# Mutating a minibinder against TsaE, step by step

The target is the tRNA threonylcarbamoyladenosine biosynthesis protein TsaE from Rhodospirillales.

Target sequence: MRRMMTFAAVLKSLEDTRAMGACLARCLPSGAVCLLRGDLAAGKTTLVKAVCAQYAIAPQAVTSPTYTIANWYEGDVVVCHVDFYRLESPDDLYNLDDGDWLNPDGPTFIEWPDVALNFLKGVDTLEISLGNVDGDTAARRVTVSARGESYGALFSALGALAEVRGLTVLAPGSDKGAHAPC

Starting minibinder, 66 residues: MSERNREILAKKAERMRRKFRKLRERFGPGEAGVRKLRRHVEFFARFVPPEIREDVLAIGERIIAR

Computed backbone of the complex, before any changes:
């Protein structure tokens, strides 16, 4: 059982979201499965756009896959972008799961992932939760967590990002994992 | 295990076999292609039910060997 790593901060602007996307693009392990949580308009697709931009994928190519379920974007790295919002049960996922939504050659970002949690048990996933900040429509609260050595570089980069951009770092709960030094 | 569950697992294994055959054709028979196929086989095997995981890995290795 590996230690849980966590990071929590306030992204004050779209520029902060883009900088976080660059950290993700640089540091995610091959085949990473990234679970994106947050209400509608919390910035989930914006974060995916920010990652994809680092792989030379045009931002206008990245659209919400709510109706298509999965979109594939080809750039310097191939990205799979998944949205399970419309699935109502794990049975819907089983019917979809002909092996067409997991990406061994790059990241898979899954919006609205709860229907897939049983399917993904036993796999180290990265969880990213985005939330709004009361009274500030540009700001987003972000929480990132994962287990596994392959994510260590990401958490180091997020720590360094917070320092360089002056982000407000939020205290995680009592289960603080190893924090990579900045 | 019920007969329905065995059918579901068998269909899943057959879907993986077809996927691995297509990947074999795409990646080619050389050493680099074999390494890439094995990496993909190991990746997808993590997501199949445990009851068939060894079978799926074996399917992948059989395809690699041909």
């Amino acid at each position: 059982m590996r230690r849980m790593m966590t990071f929590a901060a306030v992204l004050k602007s779209l520029e902060d979201t883009r900088a976080m996307g660059a950290c993700l693009a640089r540091c995610l392990p091959s085949g990473a499965v990234c679970l994106l949580r947050g209400d509608l308009a919390a910035g989930k697709t914006t974060l995916v756009k920010a990652v994809c931009a680092q792989y030379a994928i045009a931002p206008q190519a990245v659209t919400s896959p709510t109706y298509t379920i999965a979109n594939w974007y080809e750039g310097d790295v191939v990205v799979c972008h998944v949205d399970f919002y419309r699935l109502e049960s794990p049975d819907d996922l089983y019917n979809l799961d002909d092996g067409d939504w997991l990406n061994p050659d790059g990241p898979t970002f899954i919006e609205w992932p709860d229907v897939a949690l049983n399917f993904l048990k036993g796999v180290d996933t990265l969880e990213i939760s985005l939330g709004n900040v009361d009274g500030d429509t540009a700001a987003r609260r972000v929480t990132v967590s994962a287990r596994g050595e392959s994510y260590g570089a990401l958490f180091s980069a997020l720590g360094a990002l917070a320092e360089v951009r002056g982000l407000t770092v939020l205290a995680p709960g009592s289960d603080k994992g190893a924090h990579a030094p900045c | 295990m019920s007969e329905r569950n065995r059918e579901i697992l068998a269909k899943k294994a057959e879907r993986m076999r077809r996927k691995f055959r297509k990947l074999r054709e795409r990646f080619g028979p050389g050493e680099a292609g074999v390494r890439k196929l094995r990496r993909h086989v190991e990746f997808f095997a993590r997501f199949v039910p445990p009851e068939i995981r060894e079978d799926v890995l074996a399917i992948g290795e059989r395809i690699i060997a041909r």

All structures and binding effects here are computed rather than measured, so they could be mistaken.

## The start of helix 1 and the face of helix 2

Step 1 is Asn5Val, and when it is modeled, the complex with TsaE is essentially unaffected. Position 5 sits early in the binder's helix 1, where neither asparagine nor valine keeps up any contact with the target. Trading a polar amide for a small hydrophobic branch probably matters little with no partner nearby. The starting design remains the running best.

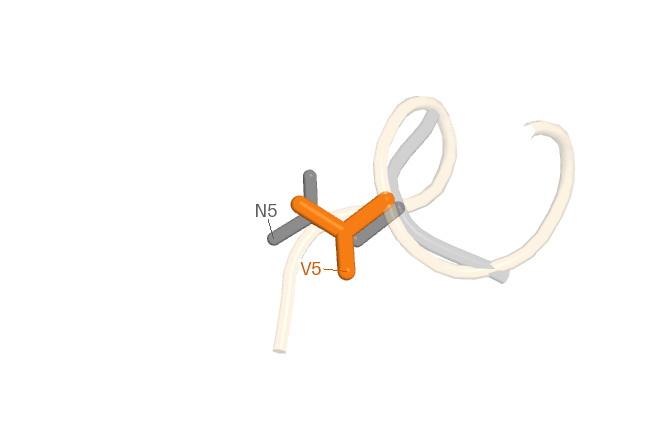
Asn5Val, with the old binder laid onto the new pose and no target residue near enough to draw; close-ups show the old side chain in gray, the new one in orange and target residues in blue. In every panel, a dashed line is a polar contact in that particular model; the description keeps to bonds found in a majority of the models.

Step 2 combines Lys12Arg, His40Tyr and Phe44Tyr, and the predicted verdict is an improved binder. On helix 1, Lys12 only grazes the target's Phe119, while arginine also brushes Tyr94 and Asp98. On helix 2, His40 lies against the target's Pro104 and hydrogen-bonds to Asp105; tyrosine keeps both interactions and adds packing against Asp105. Binder Phe44 touches only Pro104, whereas tyrosine also reaches the target's Asp98 and Gly99.

Tyrosine plausibly suits this surface because it offers a ring to the proline and a polar tip to the acidic surroundings. The mutations arrive together, though, so none can claim the gain alone. All three go forward in the new running best.

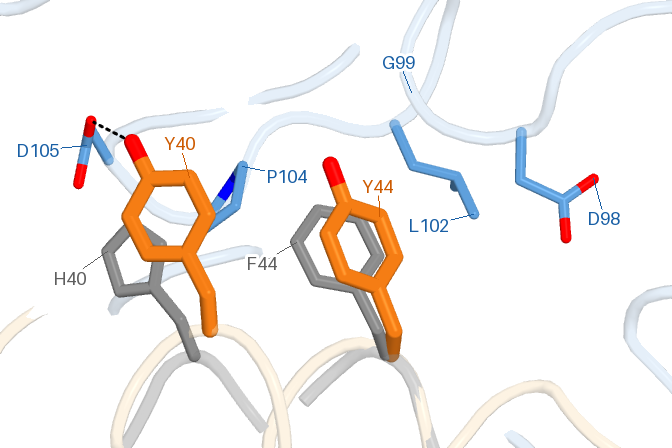
His40Tyr and Phe44Tyr beside target residues Asp98, Gly99, Leu102, Pro104 and Asp105.

Step 3 is Phe43Leu: with it present, the binder's hold on the target is expected to loosen sharply. In the running best, this helix 2 ring rests against the target's loop residues Gly31, Leu102, Asn103 and Pro104. The leucine variant cannot be placed reliably on the target, so there are no new contacts to compare. Leucine is still hydrophobic, which suggests that the site depends on the size and flat shape of phenylalanine. Phe43 stays.

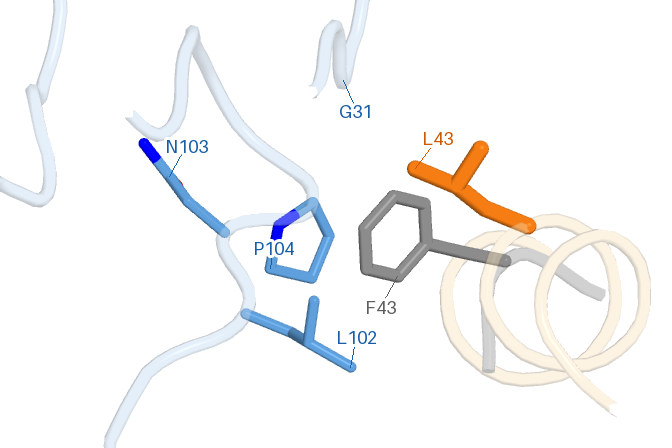
Phe43Leu, with the variant laid onto the earlier design's pose beside target residues Gly31, Leu102, Asn103 and Pro104.

In step 4, Arg4Lys near the start of helix 1 has a neutral influence on predicted binding. Neither side chain forms a lasting contact with the target in these models, and the positive charge is conserved, so the interface has little reason to change. The running best keeps Arg4.

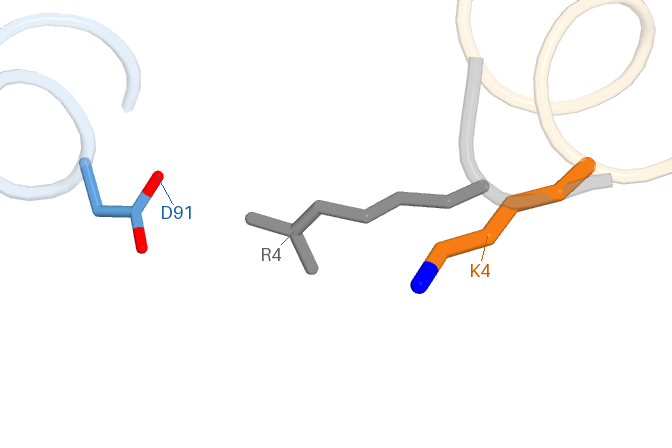
Arg4Lys, shown with the target's Asp91.

## Helix 2 and the middle of helix 1

When Phe47His is modeled in step 5, the complex is destabilized. Phe47, on helix 2, sits in a hydrophobic patch formed by the target's Val33, Leu102, Phe119, Leu120 and Val123. Histidine retains only Leu102 and Val123, and its smaller, more polar ring is probably a poor match for such greasy neighbors. Helix 1 contacts shift too: binder Ile8 picks up the target's Tyr94, while binder Lys19 loses its salt bridge to Asp97. The mutation is dropped.

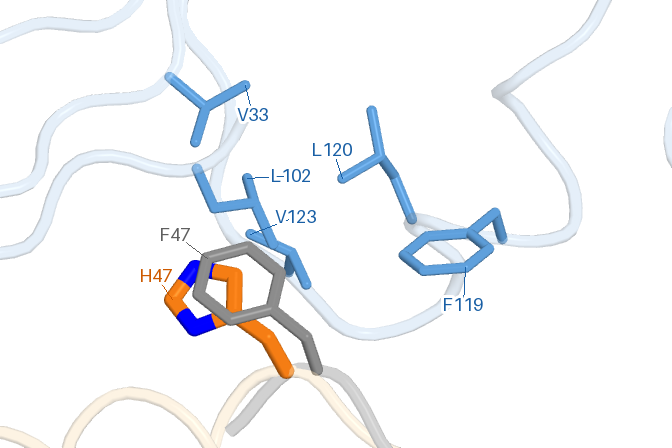
Phe47His among target residues Val33, Leu102, Phe119, Leu120 and Val123.

Step 6 brings Lys11Ser, Arg39Asn and Phe47Leu together, and the computed verdict is a severely impaired binder. No trustworthy bound arrangement emerges, so only the old contacts offer clues. Lys11 on helix 1 has no regular partner. Arg39 on helix 2 forms a salt bridge with the target's Asp105 and a hydrogen bond to the backbone of Pro104, and Phe47 covers the hydrophobic patch.

Asparagine is shorter than arginine and uncharged, so it cannot supply that salt bridge, and leucine offers less surface than phenylalanine. The helix 2 mutations are therefore the likelier culprits, but their effects cannot be separated here. None of the three is kept.

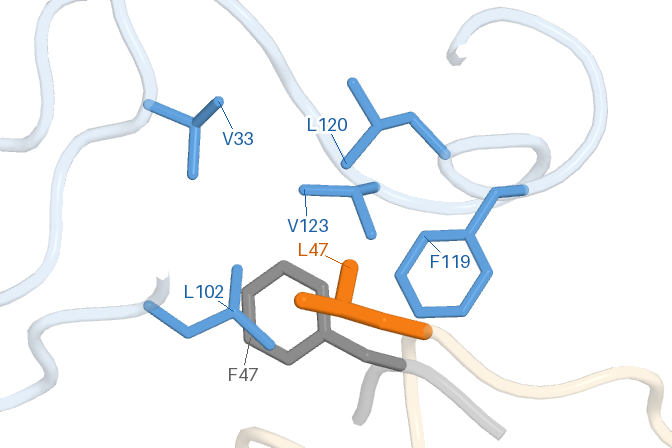
Phe47Leu, shown with target residues Val33, Leu102, Phe119, Leu120 and Val123.

With Met16Phe in place for step 7, the binder's predicted hold stays about the same. Methionine at this helix 1 position leans against the target's Asp98, and phenylalanine does likewise. The ring finds no additional partner, and an aspartate presumably offers little reward for extra hydrophobic bulk. Met16 remains in the running best.

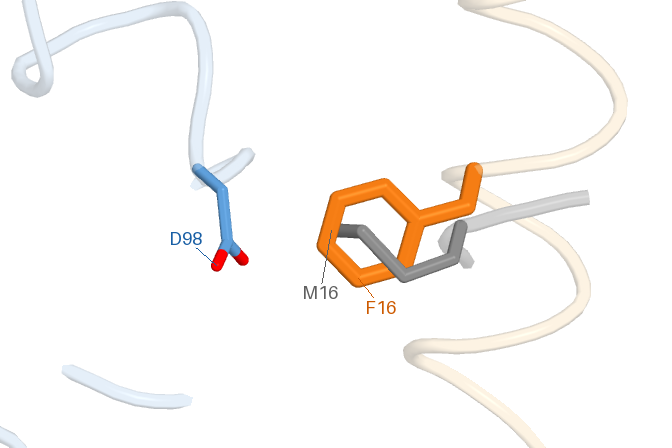
Met16Phe next to the target's Asp98.

## Opposite the target's Asp98 to Asp105 stretch

In step 8, Tyr40Phe on helix 2 is predicted to strongly disfavor binding. Tyr40 lies against the target's Pro104 and Asp105 and hydrogen-bonds to the latter, while the phenylalanine variant has no dependable placement. The only chemical difference is the hydroxyl group, which points to that hydrogen bond as important. The original histidine fits this reading, since it also bonds to Asp105. Tyr40 is retained.

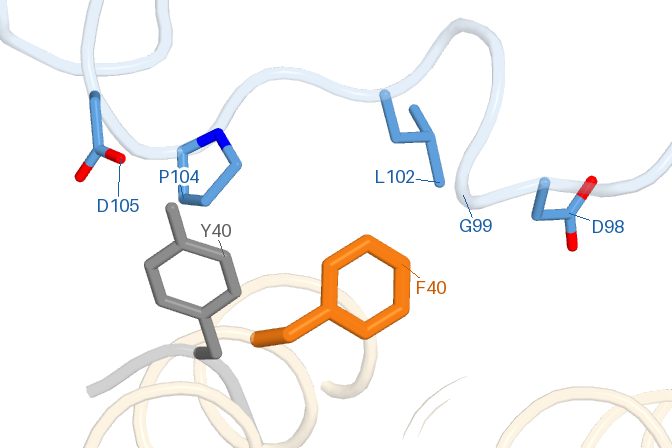
Tyr40Phe with target residues Asp98, Gly99, Leu102, Pro104 and Asp105.

Step 9 models Phe43Lys, and the complex comes out greatly destabilized. The flat ring that meets the target's Gly31, Leu102, Asn103 and Pro104 gives way to a flexible, charged chain, and the prediction no longer settles on a convincing pose. Lysine probably loses the close fit and would also pay a price for hiding its charge from water. The running best is unchanged.

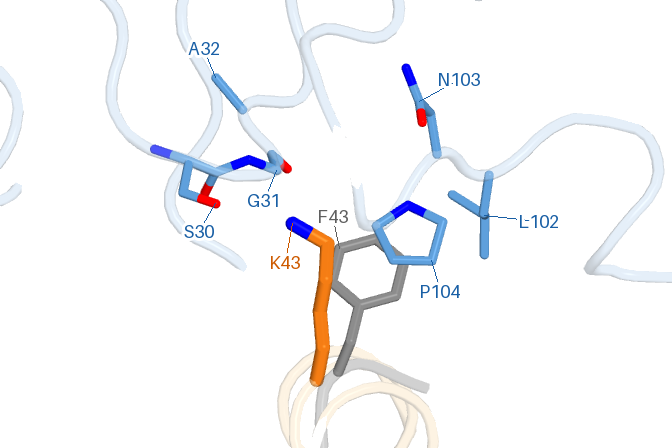
Phe43Lys, with the variant laid onto the earlier design's pose near target residues Ser30, Gly31, Ala32, Leu102, Asn103 and Pro104.

For step 10, the Tyr44Asp variant, the predicted verdict is a much poorer binder. Tyr44 on helix 2 spans the target's Asp98, Gly99 and Pro104. With aspartate there, the binder's position is too uncertain to read contacts from. A likely explanation is that the short side chain gives up the ring's packing while bringing negative charge close to the target's Asp98. Tyr44 stays.

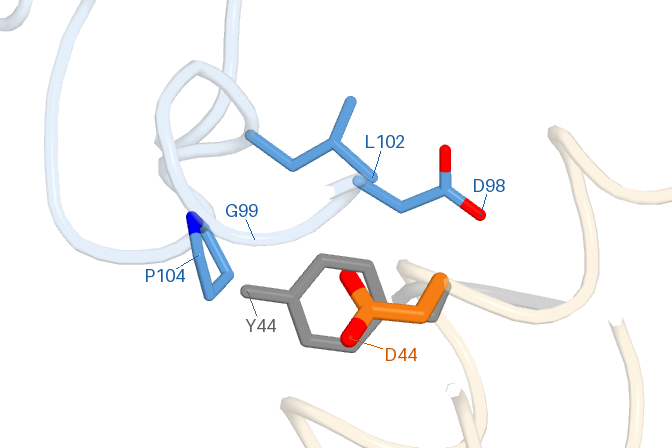
Tyr44Asp opposite target residues Asp98, Gly99, Leu102 and Pro104.

## Along helix 1

Step 11 introduces Lys11Gln, and with it the modeled grip on TsaE holds about level. Neither lysine nor glutamine engages the target consistently, so this particular positive charge appears dispensable. That also fits the suspicion that the damage in step 6 comes from helix 2, although serine itself is not tested alone. The running best keeps Lys11.

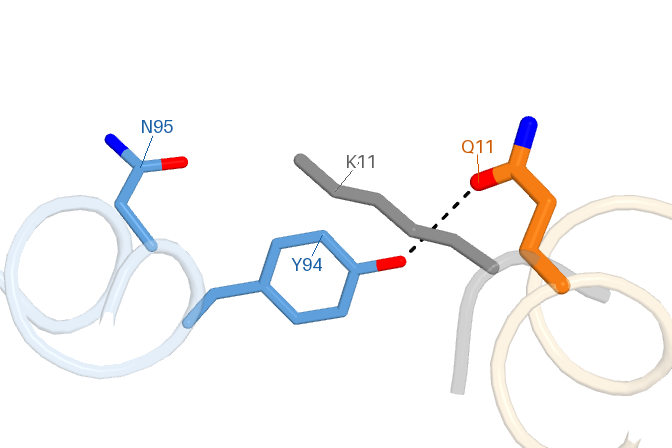
Lys11Gln, shown with the target's Tyr94 and Asn95.

In step 12, Lys19Tyr farther along helix 1 favors binding in the prediction. Lys19 forms a salt bridge with the target's Asp97, and tyrosine gives that up to lie against Gly99. Glycine has no side chain, so it can leave backbone exposed for a ring to rest on.

Meanwhile, binder Arg15 takes over the salt bridge to Asp97, and binder Tyr44 gains a hydrogen bond to the backbone of the target's Leu102. The benefit may come from this whole rearrangement, which adds packing while keeping the aspartate paired. Tyr19 joins the running best.

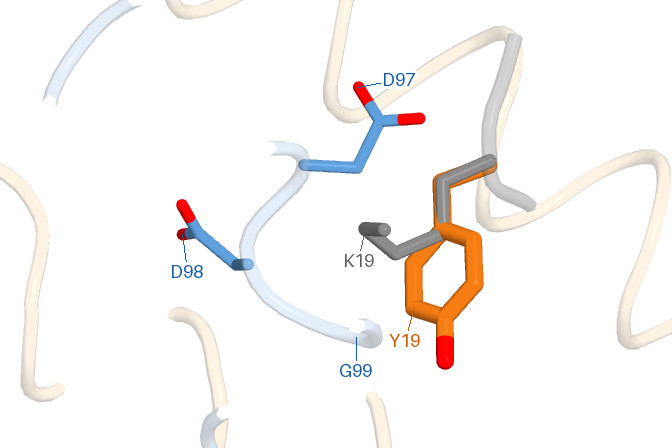
Lys19Tyr beside target residues Asp97, Asp98 and Gly99.

When step 13 models Arg4Glu, the complex is about as stable as before. The charge is reversed, but neither residue has a persistent target contact, which probably explains the tolerance. Binder Arg15 gains a hydrogen bond to the backbone of the target's Tyr94, a reminder that an extra modeled contact need not mean a better design. The mutation is not carried forward.

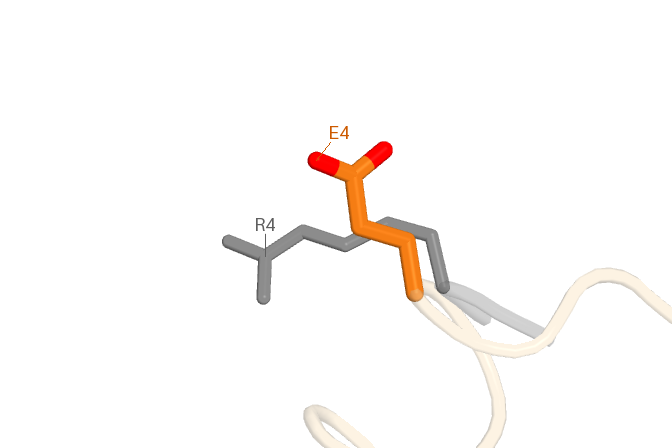
Arg4Glu, with no target residue close enough to be drawn.

Step 14 is Leu9His, and the computed verdict is a better binder. Leu9 makes no stable contact, whereas histidine settles against the target's Tyr94. Its neighbors engage as well: binder Ile8 meets Tyr94, Arg15 hydrogen-bonds to that residue's backbone, and Arg4 forms a salt bridge with the target's Asp91.

A polar aromatic ring is a reasonable partner for tyrosine and may help seat the early part of helix 1. The Ile8 and Arg15 contacts each appear in earlier steps without a net gain, so the histidine contact or the combination is the likelier cause. This variant becomes the running best.

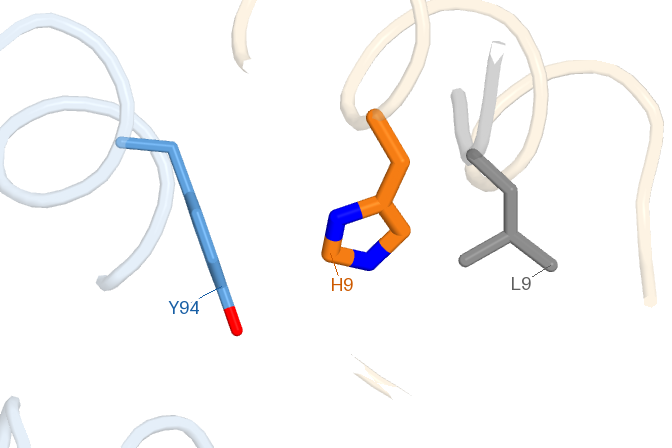
Leu9His next to the target's Tyr94.

## Helix 2 at the Gly31 and Pro104 loops

With Phe43Trp present in step 15, the binder's hold is predicted to loosen greatly. Tryptophan touches the same target residues as phenylalanine, namely Gly31, Leu102, Asn103 and Pro104, so the contacts do not explain the drop. The larger double ring may fit awkwardly against these loops, but that is an inference. The running best keeps Phe43.

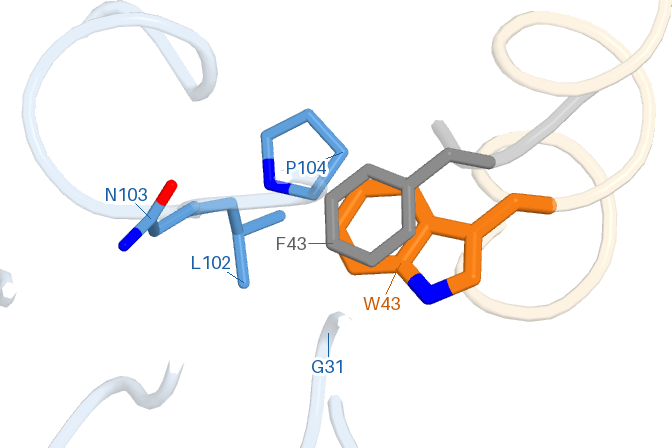
Phe43Trp against target residues Gly31, Leu102, Asn103 and Pro104.

## The interface as a whole

The best design overall is the one from step 14, carrying Leu9His, Lys12Arg, Lys19Tyr, His40Tyr and Phe44Tyr. It is predicted to be a far better binder than the starting design, and its interface is modeled with confidence.

Final sequence: MSERNREIHAKRAERMRRYFRKLRERFGPGEAGVRKLRRYVEFYARFVPPEIREDVLAIGERIIAR

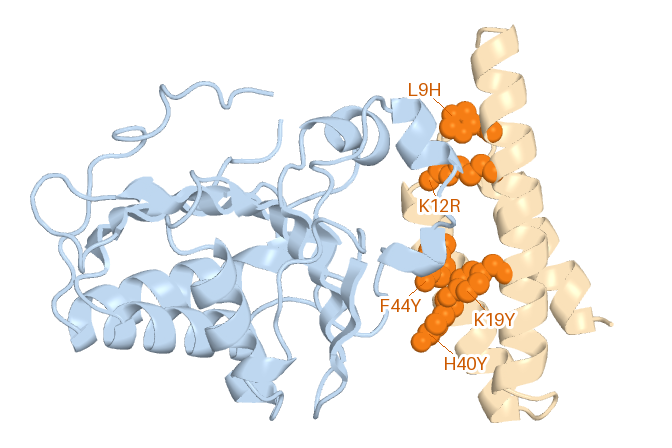
The whole final complex, with the target in pale blue, the binder in pale orange and the side chains that differ from the start as orange spheres.

The predictions favor a closely fitted aromatic face on helix 2. Binder Phe43 meets the target's Gly31 and Leu102 to Pro104, while Phe47 covers the hydrophobic patch around Val33, Phe119 and Val123. Position 40 appears to need a side chain that can hydrogen-bond to the target's Asp105, as tyrosine does, with binder Arg39 supplying a salt bridge alongside. Tyr44 provides both ring packing and a hydrogen bond to the backbone of the target's Leu102.

On helix 1, the predictions favor rings at positions 9 and 19, with histidine against the target's Tyr94 and tyrosine against Gly99. In the final model, binder Arg4, Arg12 and Arg15 pair with the target's Asp91, Asp98 and Asp97, respectively, though no step isolates the value of those bridges. The single mutations at positions 4, 5, 11 and 16 change little, with the caveat that position 4 is only varied before its salt bridge appears.

The changes to avoid, according to the predictions, cluster on helix 2: leucine, lysine or tryptophan at 43, a smaller polar ring at 47, loss of the hydrogen-bonding group at 40, and a short acidic side chain at 44, where the target is already negatively charged.